Mutating a minibinder against a UspA domain protein

The starting design is a 63-residue minibinder with two helices, and it rests mainly through the second against a UspA domain-containing protein from Pooideae grasses. All structures and effects on binding described here are computed, not measured.

Target sequence: MGGRNIGVAVDFSSCSKAALRWASTNIIRNGDQLILIHVNNSYQNEQGAVHLWEQSGSPLIPLVEFSDPHVTKTYGLSPDKETLEILAHVANQRGVEVFGKIFYGDPTKKLCEAVDVVPLSCLVIGSRGLSTLKRALMGSVSTYVVNHATCPVTVVKENA

Starting binder sequence: NEKEEIIELLEEGLEILKEERKIIEKLVKKYKGNNKKWMKYQRMRNEIDAIILFLQRILEELQ

Predicted starting complex, target first:
Amino acid sequence: MGGRNIGVAVDFSSCSKAALRWASTNIIRNGDQLILIHVNNSYQNEQGAVHLWEQSGSPLIPLVEFSDPHVTKTYGLSPDKETLEILAHVANQRGVEVFGKIFYGDPTKKLCEAVDVVPLSCLVIGSRGLSTLKRALMGSVSTYVVNHATCPVTVVKENA
Amino acid sequence: NEKEEIIELLEEGLEILKEERKIIEKLVKKYKGNNKKWMKYQRMRNEIDAIILFLQRILEELQ
Repeated sequence: MGGRNIGVAVDFSSCSKAALRWASTNIIRNGDQLILIHVNNSYQNEQGAVHLWEQSGSPLIPLVEFSDPHVTKTYGLSPDKETLEILAHVANQRGVEVFGKIFYGDPTKKLCEAVDVVPLSCLVIGSRGLSTLKRALMGSVSTYVVNHATCPVTVVKENA
Repeated sequence: NEKEEIIELLEEGLEILKEERKIIEKLVKKYKGNNKKWMKYQRMRNEIDAIILFLQRILEELQ
């Protein structure tokens, strides 16, 4: 029996990094695959490549390639240093593998599609609206995903 | 003329690869919960995508 595909949606904001840290600590177990899901809405239209990936996203990208400039150019994945440090820690767990998968288009729809495409056992997303209101409303993306995704969804709030 | 024949062959090859890709994507979904087979078919899809991109680049150079 294999482990689970645990998705974490990231846009490399402080909110998505909080979600990633929370998942690392509270959900990931030995034998799981952590799949970093990034939806790139601003990816430049490279003929062929973007069309190839419109329906099912990029190839599955192993963690060791996340710092490769070729990966940035080819897929539009450019994680910040803090994200890479969190992922390295996750990958130290026994039998845990870390991958990335980029989808191209509207985050609301593409995160729901990723659940079926990867496929995901569950999806962790950050909440938006962690401004001065501690009980701030979830963003439109997280609200849509909670209501439409076909797997369990965990929304992580970034608390001060 | 020879150039046009090469282009047509490349386009035919790309169509075949895209059809195989669709089959592999179905297998990826089928093996949810089976890490070994899931990873096998993910790697196959990665390889097919690399070949498609390479052939697309060749087509771009010929046109």

Near the beginning of helix 2, binder W38 nestles among target N5, I35 and L60. Binder Q42, R45 and N46 follow the target loop from G57 to L60, while binder D49 and L53 meet target L52 and W53. From helix 1, binder R21 and E25 add hydrogen bonds. Each trial mutates the incumbent, the best design so far, and is compared with it.

Trial 1 makes G33E and N46W, and the modelled interface deteriorates sharply. In the incumbent, loop residue G33 grazes the target's amino terminus, while N46 lies against target P59 and hydrogen-bonds to the L60 backbone. The variant cannot be placed reliably on the target, so neither mutation can be singled out.

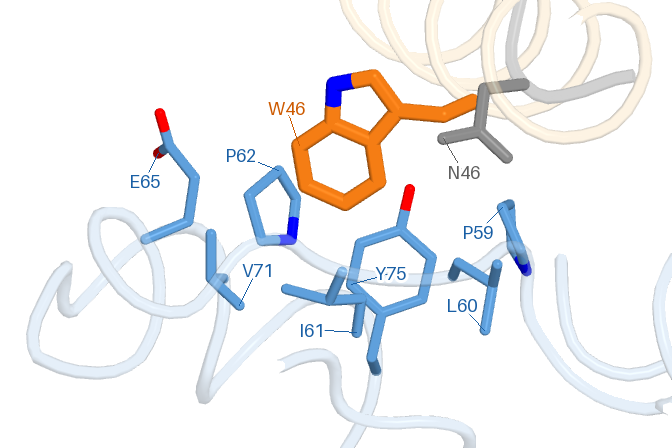
N46W near target P59, L60 and Y75, with the old side chain gray, the new one orange and target residues blue. Throughout, dashed lines are the polar contacts of just the one model drawn; the text follows the consensus of the predictions, so the two can differ.

Trial 2 pairs W38F with D49M, bringing a large deterioration. W38 originally hydrogen-bonds to the backbone of target V118, and D49 to target W53. Phenylalanine lacks the indole nitrogen and methionine the carboxylate, so lost polar interactions may contribute, though no dependable arrangement emerges to confirm it.

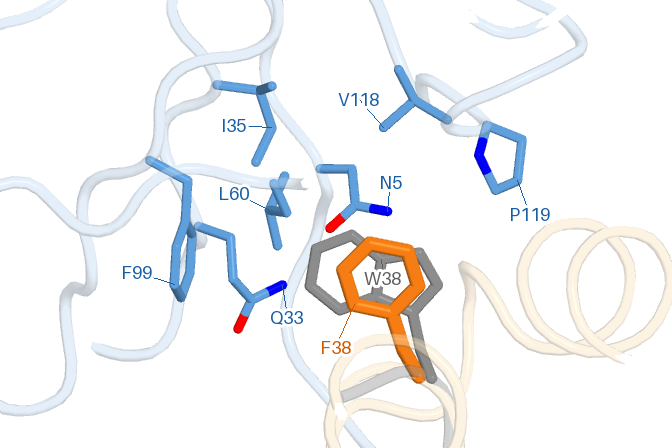
W38F laid onto the incumbent's pose, among target N5, I35, L60 and V118.

With E25D, N46R and D49Y in trial 3, the modelled interface deteriorates severely. The original side chains hydrogen-bond to target S56, the L60 backbone and W53, respectively. Changing their reach and chemistry together may disrupt this pattern, but the variant's position is uncertain.

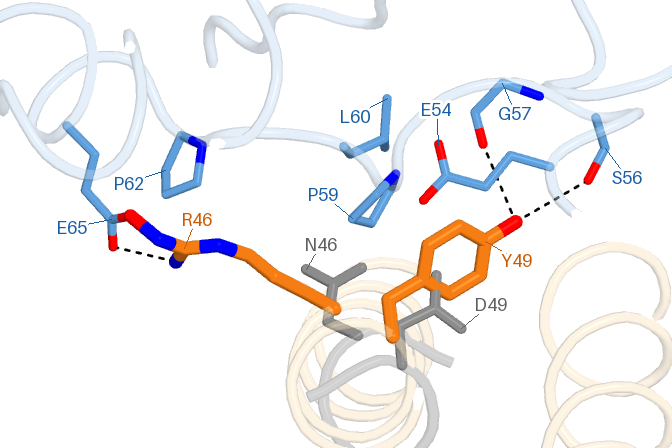
D49Y and N46R near target E54, S56, P59 and L60.

Trial 4 tries E25Q and W38H, and the interface model deteriorates greatly. Glutamine removes the charge facing target S56, and histidine offers less nonpolar surface to target I35 and L60. Poorer burial is plausible, although the new contacts cannot be established.

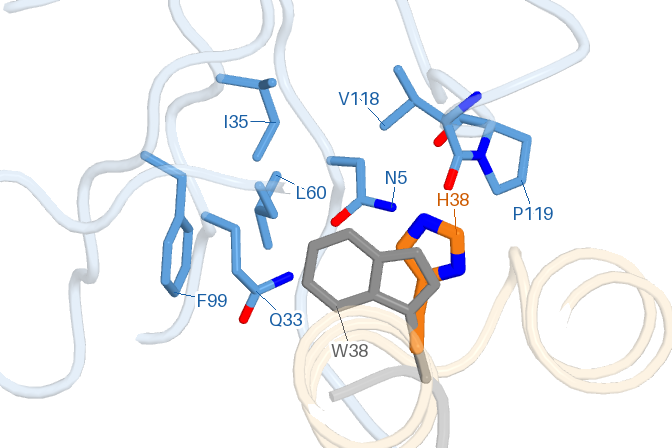
W38H superimposed on the incumbent's pose, beside target N5, I35 and L60.

R21Y and R45A, in trial 5, produce a steep deterioration. The arginines donate hydrogen bonds to the target backbone, R21 at L52 and R45 at G57. Without a trustworthy placement of the variant, it is unclear whether those bonds, the charges or side-chain size matter here.

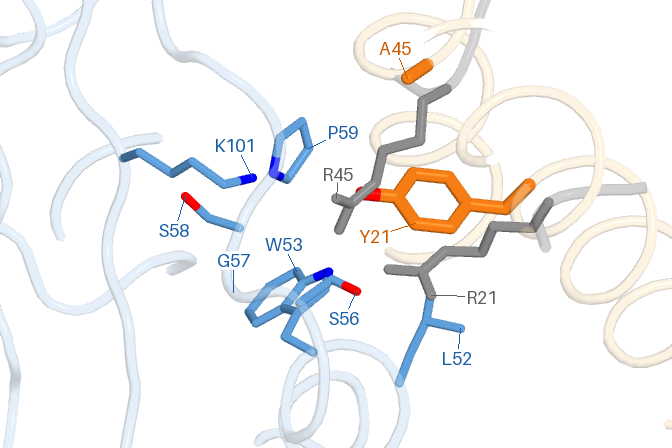
R21Y and R45A with target L52, G57, P59 and K101.

Trial 6 combines Q42R and D49E, and the modelled interface deteriorates markedly. Q42 rests on target L60 and bonds to the V118 backbone, while D49 fits beside target L52, W53 and P59. Both replacements are longer and might fit poorly, even though glutamate keeps the charge, but their contacts remain unresolved.

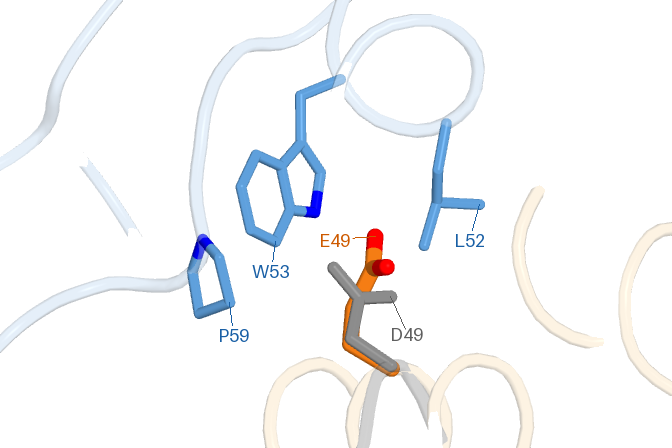
D49E laid onto the incumbent's pose, beside target L52, W53 and P59.

In trial 7, Q42R, L53F and Q56N lead to a major deterioration. Besides placing a charge near target L60, they enlarge the side chain facing target A49, L52 and W53 and shorten the one at target G48. The prediction settles on no clear arrangement, leaving the cause open.

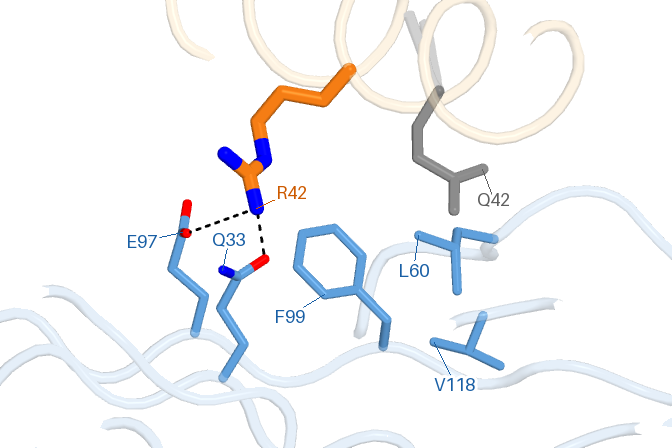
Q42R near target L60, F99 and V118.

Trial 8 introduces R21A and L53W, and the modelled interface deteriorates heavily. Both original residues touch target L52. Alanine cannot reach as far as arginine, and tryptophan needs more room than leucine, so the fit there may suffer, though the variant has no reliable pose to inspect.

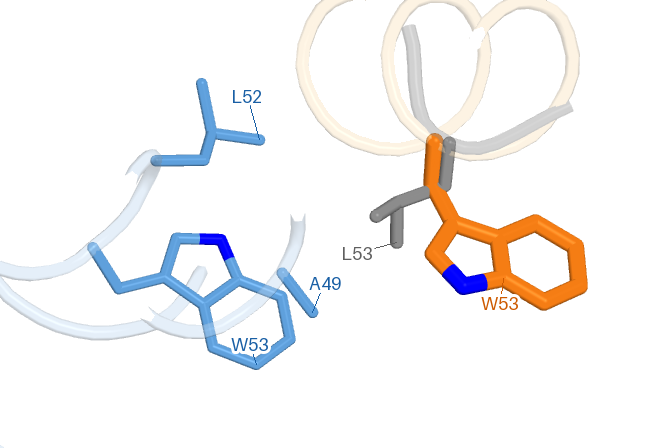
Binder L53W overlaid on the incumbent's pose, facing target A49, L52 and W53.

K29R, M39A and D49E make up trial 9, where the deterioration is again large. K29, in helix 1, only skims target D116, V117 and P119, whereas M39 leans on target F99. Alanine would give up nonpolar contact there, but the new placement is uncertain and D49E is also a suspect.

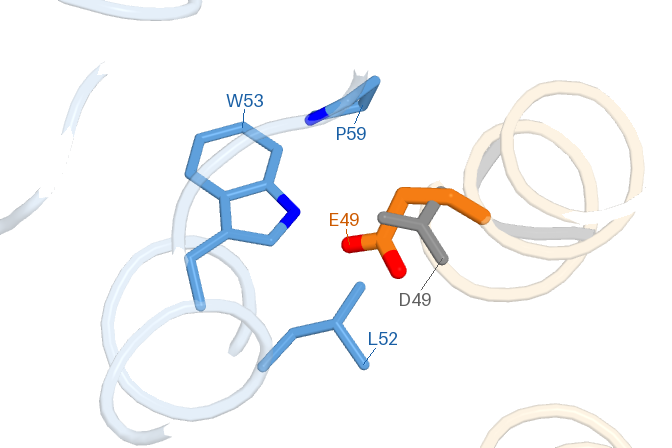
D49E mapped onto the incumbent's pose, with target L52, W53 and P59.

Trial 10 makes N35Y and D49Y, and the modelled interface deteriorates strongly. Y35 touches target Q33 but loses the asparagine's hydrogen bond to it and its contacts with target G2 and G3. Y49 still bonds to target W53. Elsewhere, binder R21, Q42 and R45 lose their bonds to the target backbone, although R45 finds another at target V117. The larger rings may be shifting the binder.

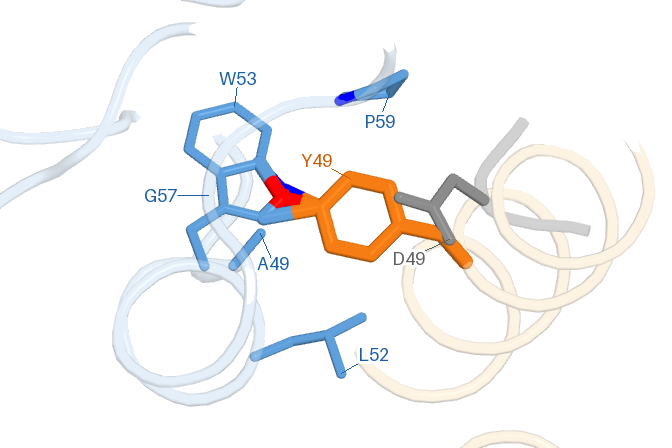
D49Y among target A49, L52, W53 and P59.

For trial 11, V28Q, Q42R and L53I give a severe deterioration. Helix 1 residue V28 lightly touches target V117, V118 and P119, a nonpolar stretch that may suit glutamine poorly. Q42R is shared with other poor variants, but with no credible pose the effects cannot be separated.

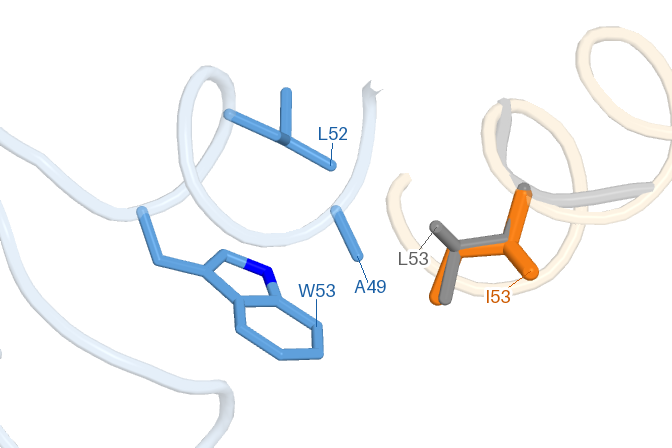
L53I laid onto the incumbent's pose, against target A49, L52 and W53.

Trial 12 brings M39L, R45N and Q56F, and the modelled interface deteriorates sharply. The original residues meet target F99, G57 and G48, respectively. Asparagine may be too short to reach the loop at G57, although the new contacts are unknown. The starting design remains the incumbent.

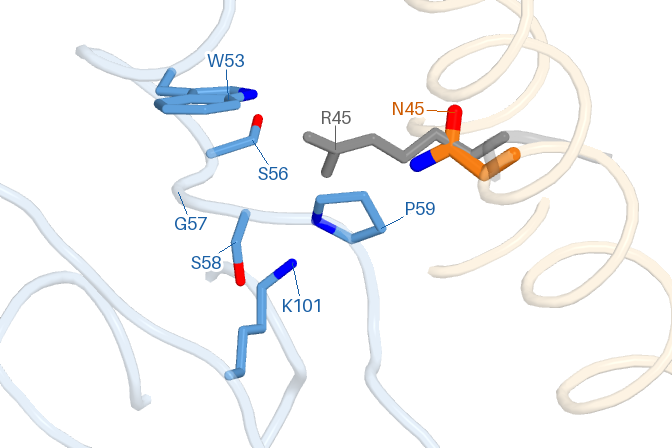
R45N near target S56, G57, P59 and K101.

Trial 13 brings M39L and Q56M, and the modelled interface improves. L39 keeps the contact with target F99, M56 only brushes target G48 and A49, and binder R45 gains a hydrogen bond to the backbone of target S56. Leucine may supply similar nonpolar contact with less flexibility than methionine, but neither mutation is tested alone. Both are carried forward, including M39L from the previous trial: a poor combination need not condemn each member.

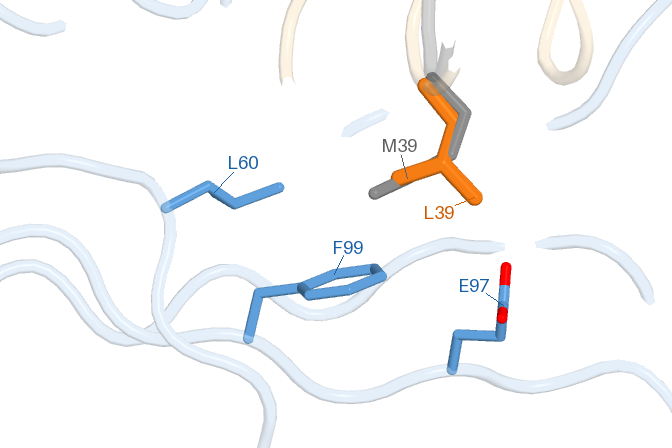
M39L beside target L60, E97 and F99.

With K32V, N46Y and M56Y in trial 14, the modelled interface improves. Y46 gives up the bond to the target L60 backbone but spreads across target P59, I61, P62, E65 and Y75. Loop residue V32 keeps lysine's contact with target P119 without its bond to the L120 backbone, and Y56 makes only glancing contact.

Nearby, binder W38 trades its V118 hydrogen bond and I35 contact for packing against target V118. Binder L39 reaches target Q33, R45 meets target P59, and E25 loses its bond to target S56. The tyrosine's broad contact with a largely nonpolar patch is a plausible source of the gain, though it is not isolated. The bulkier tryptophan of trial 1 may fit differently, or G33E may have been at fault. All three mutations enter the incumbent.

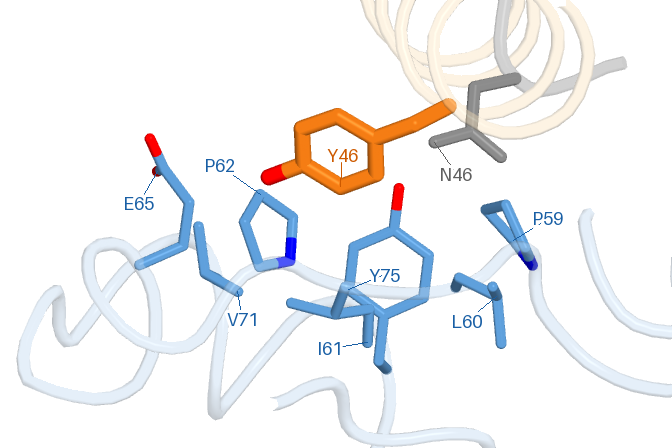
N46Y with target P59, I61, P62, E65 and Y75.

Trial 15 tests V32I and W38F, and the modelled interface deteriorates greatly. I32 leaves target P119 and merely grazes M1. F38 meets target P62 and F99 instead of N5, L60 and V118, while binder E60 reaches target Q47. The binder appears to have moved, suggesting that the large tryptophan ring helps hold it in place, though V32I may contribute.

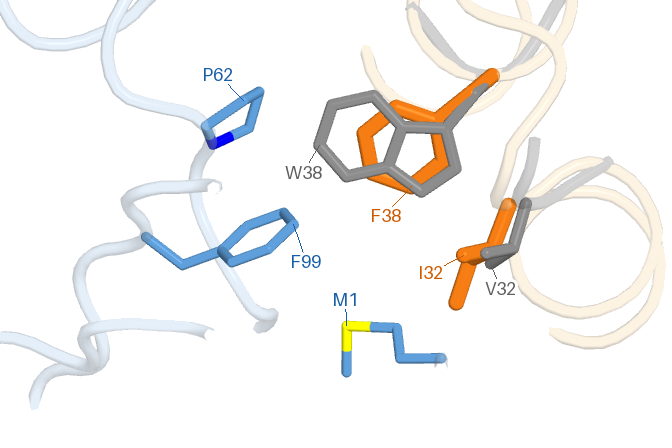
W38F and V32I with the old binder laid onto the new pose, near target M1, P62 and F99.

R21Y and L53Q, in trial 16, leave the modelled interface essentially unchanged. Y21 still touches target L52 without the backbone bond, and Q53 keeps target A49 and W53 while adding T74. Binder R45 loses its bond to target G57, but binder K18 reaches target L52, and D49 settles against target W53 and bonds to Y75. Gains and losses seem to cancel, and the incumbent stays.

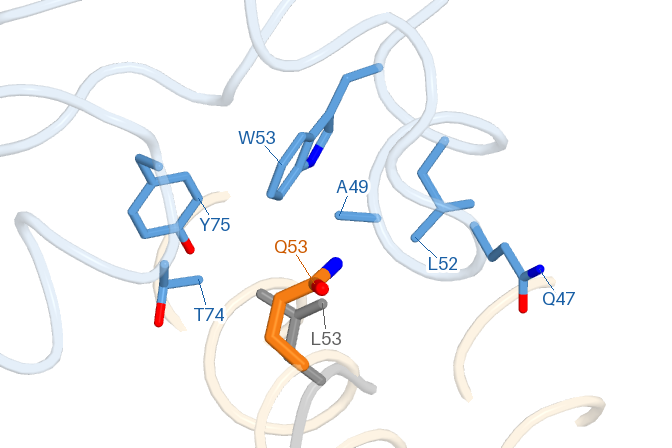
L53Q among target A49, W53, T74 and Y75.

Trial 17 applies R45F and R57T, and the modelled interface holds about level. F45 retains contact with target P59, shedding both the G57 backbone bond and a positive charge near target K101. Toward the end of helix 2, T57 hydrogen-bonds to target Q47, which arginine scarcely reached. Binder D49 gains a bond to target Y75 as R21 loses its bond to target L52. These exchanges may offset one another, and neither mutation is kept.

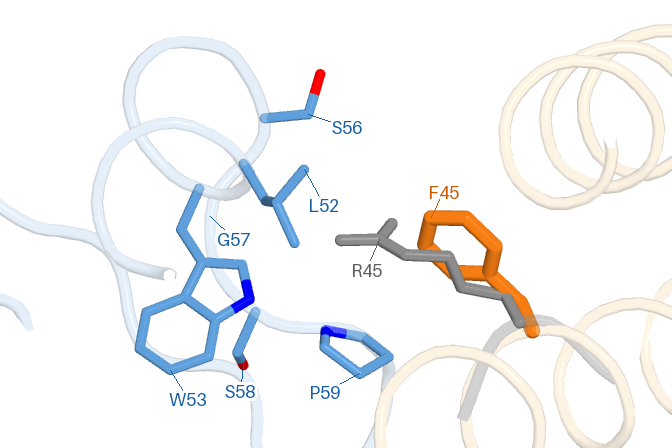
R45F beside target S56, G57, S58 and P59.

The best design overall comes from trial 14. It carries K32V, M39L, N46Y and Q56Y relative to the start, and its modelled interface is confidently placed and greatly improved.

Final binder sequence: NEKEEIIELLEEGLEILKEERKIIEKLVKKYVGNNKKWLKYQRMRYEIDAIILFLYRILEELQ

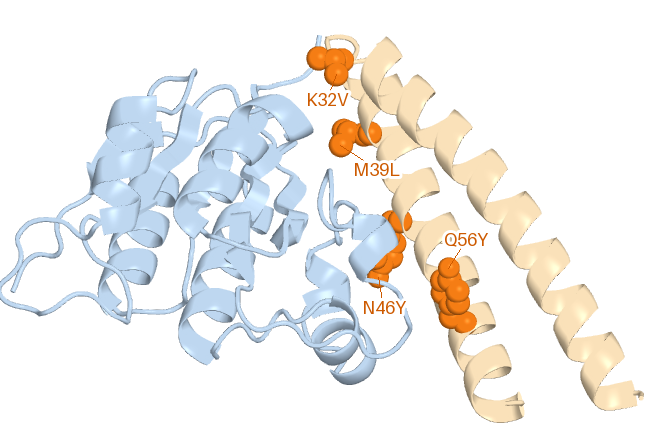
The final complex, with the target pale blue, the binder pale orange and side chains that differ from the start as orange spheres.

For this target, the predictions favor a helix that covers the loop around target P59 and L60 with well-fitted nonpolar surface. On the binder, that means tryptophan at 38 against target N5, L60 and V118, tyrosine at 46 spanning target P59, P62 and Y75, leucine at 39 against target F99, and valine at 32 beside target P119. They also favor keeping the polar side chains N35, bonded to target Q33, D49, bonded to target W53, and Q42, beside target L60.

Binder positions 21, 45 and 53 appear more adaptable, accepting tyrosine, phenylalanine and glutamine, respectively, in the improved design, while position 56 makes little contact. The predictions argue against smaller rings at 38, arginine at 42, short side chains at 45 and larger replacements for D49. Each of these was tested alongside other mutations, so the cautions rest on recurring patterns rather than isolated effects.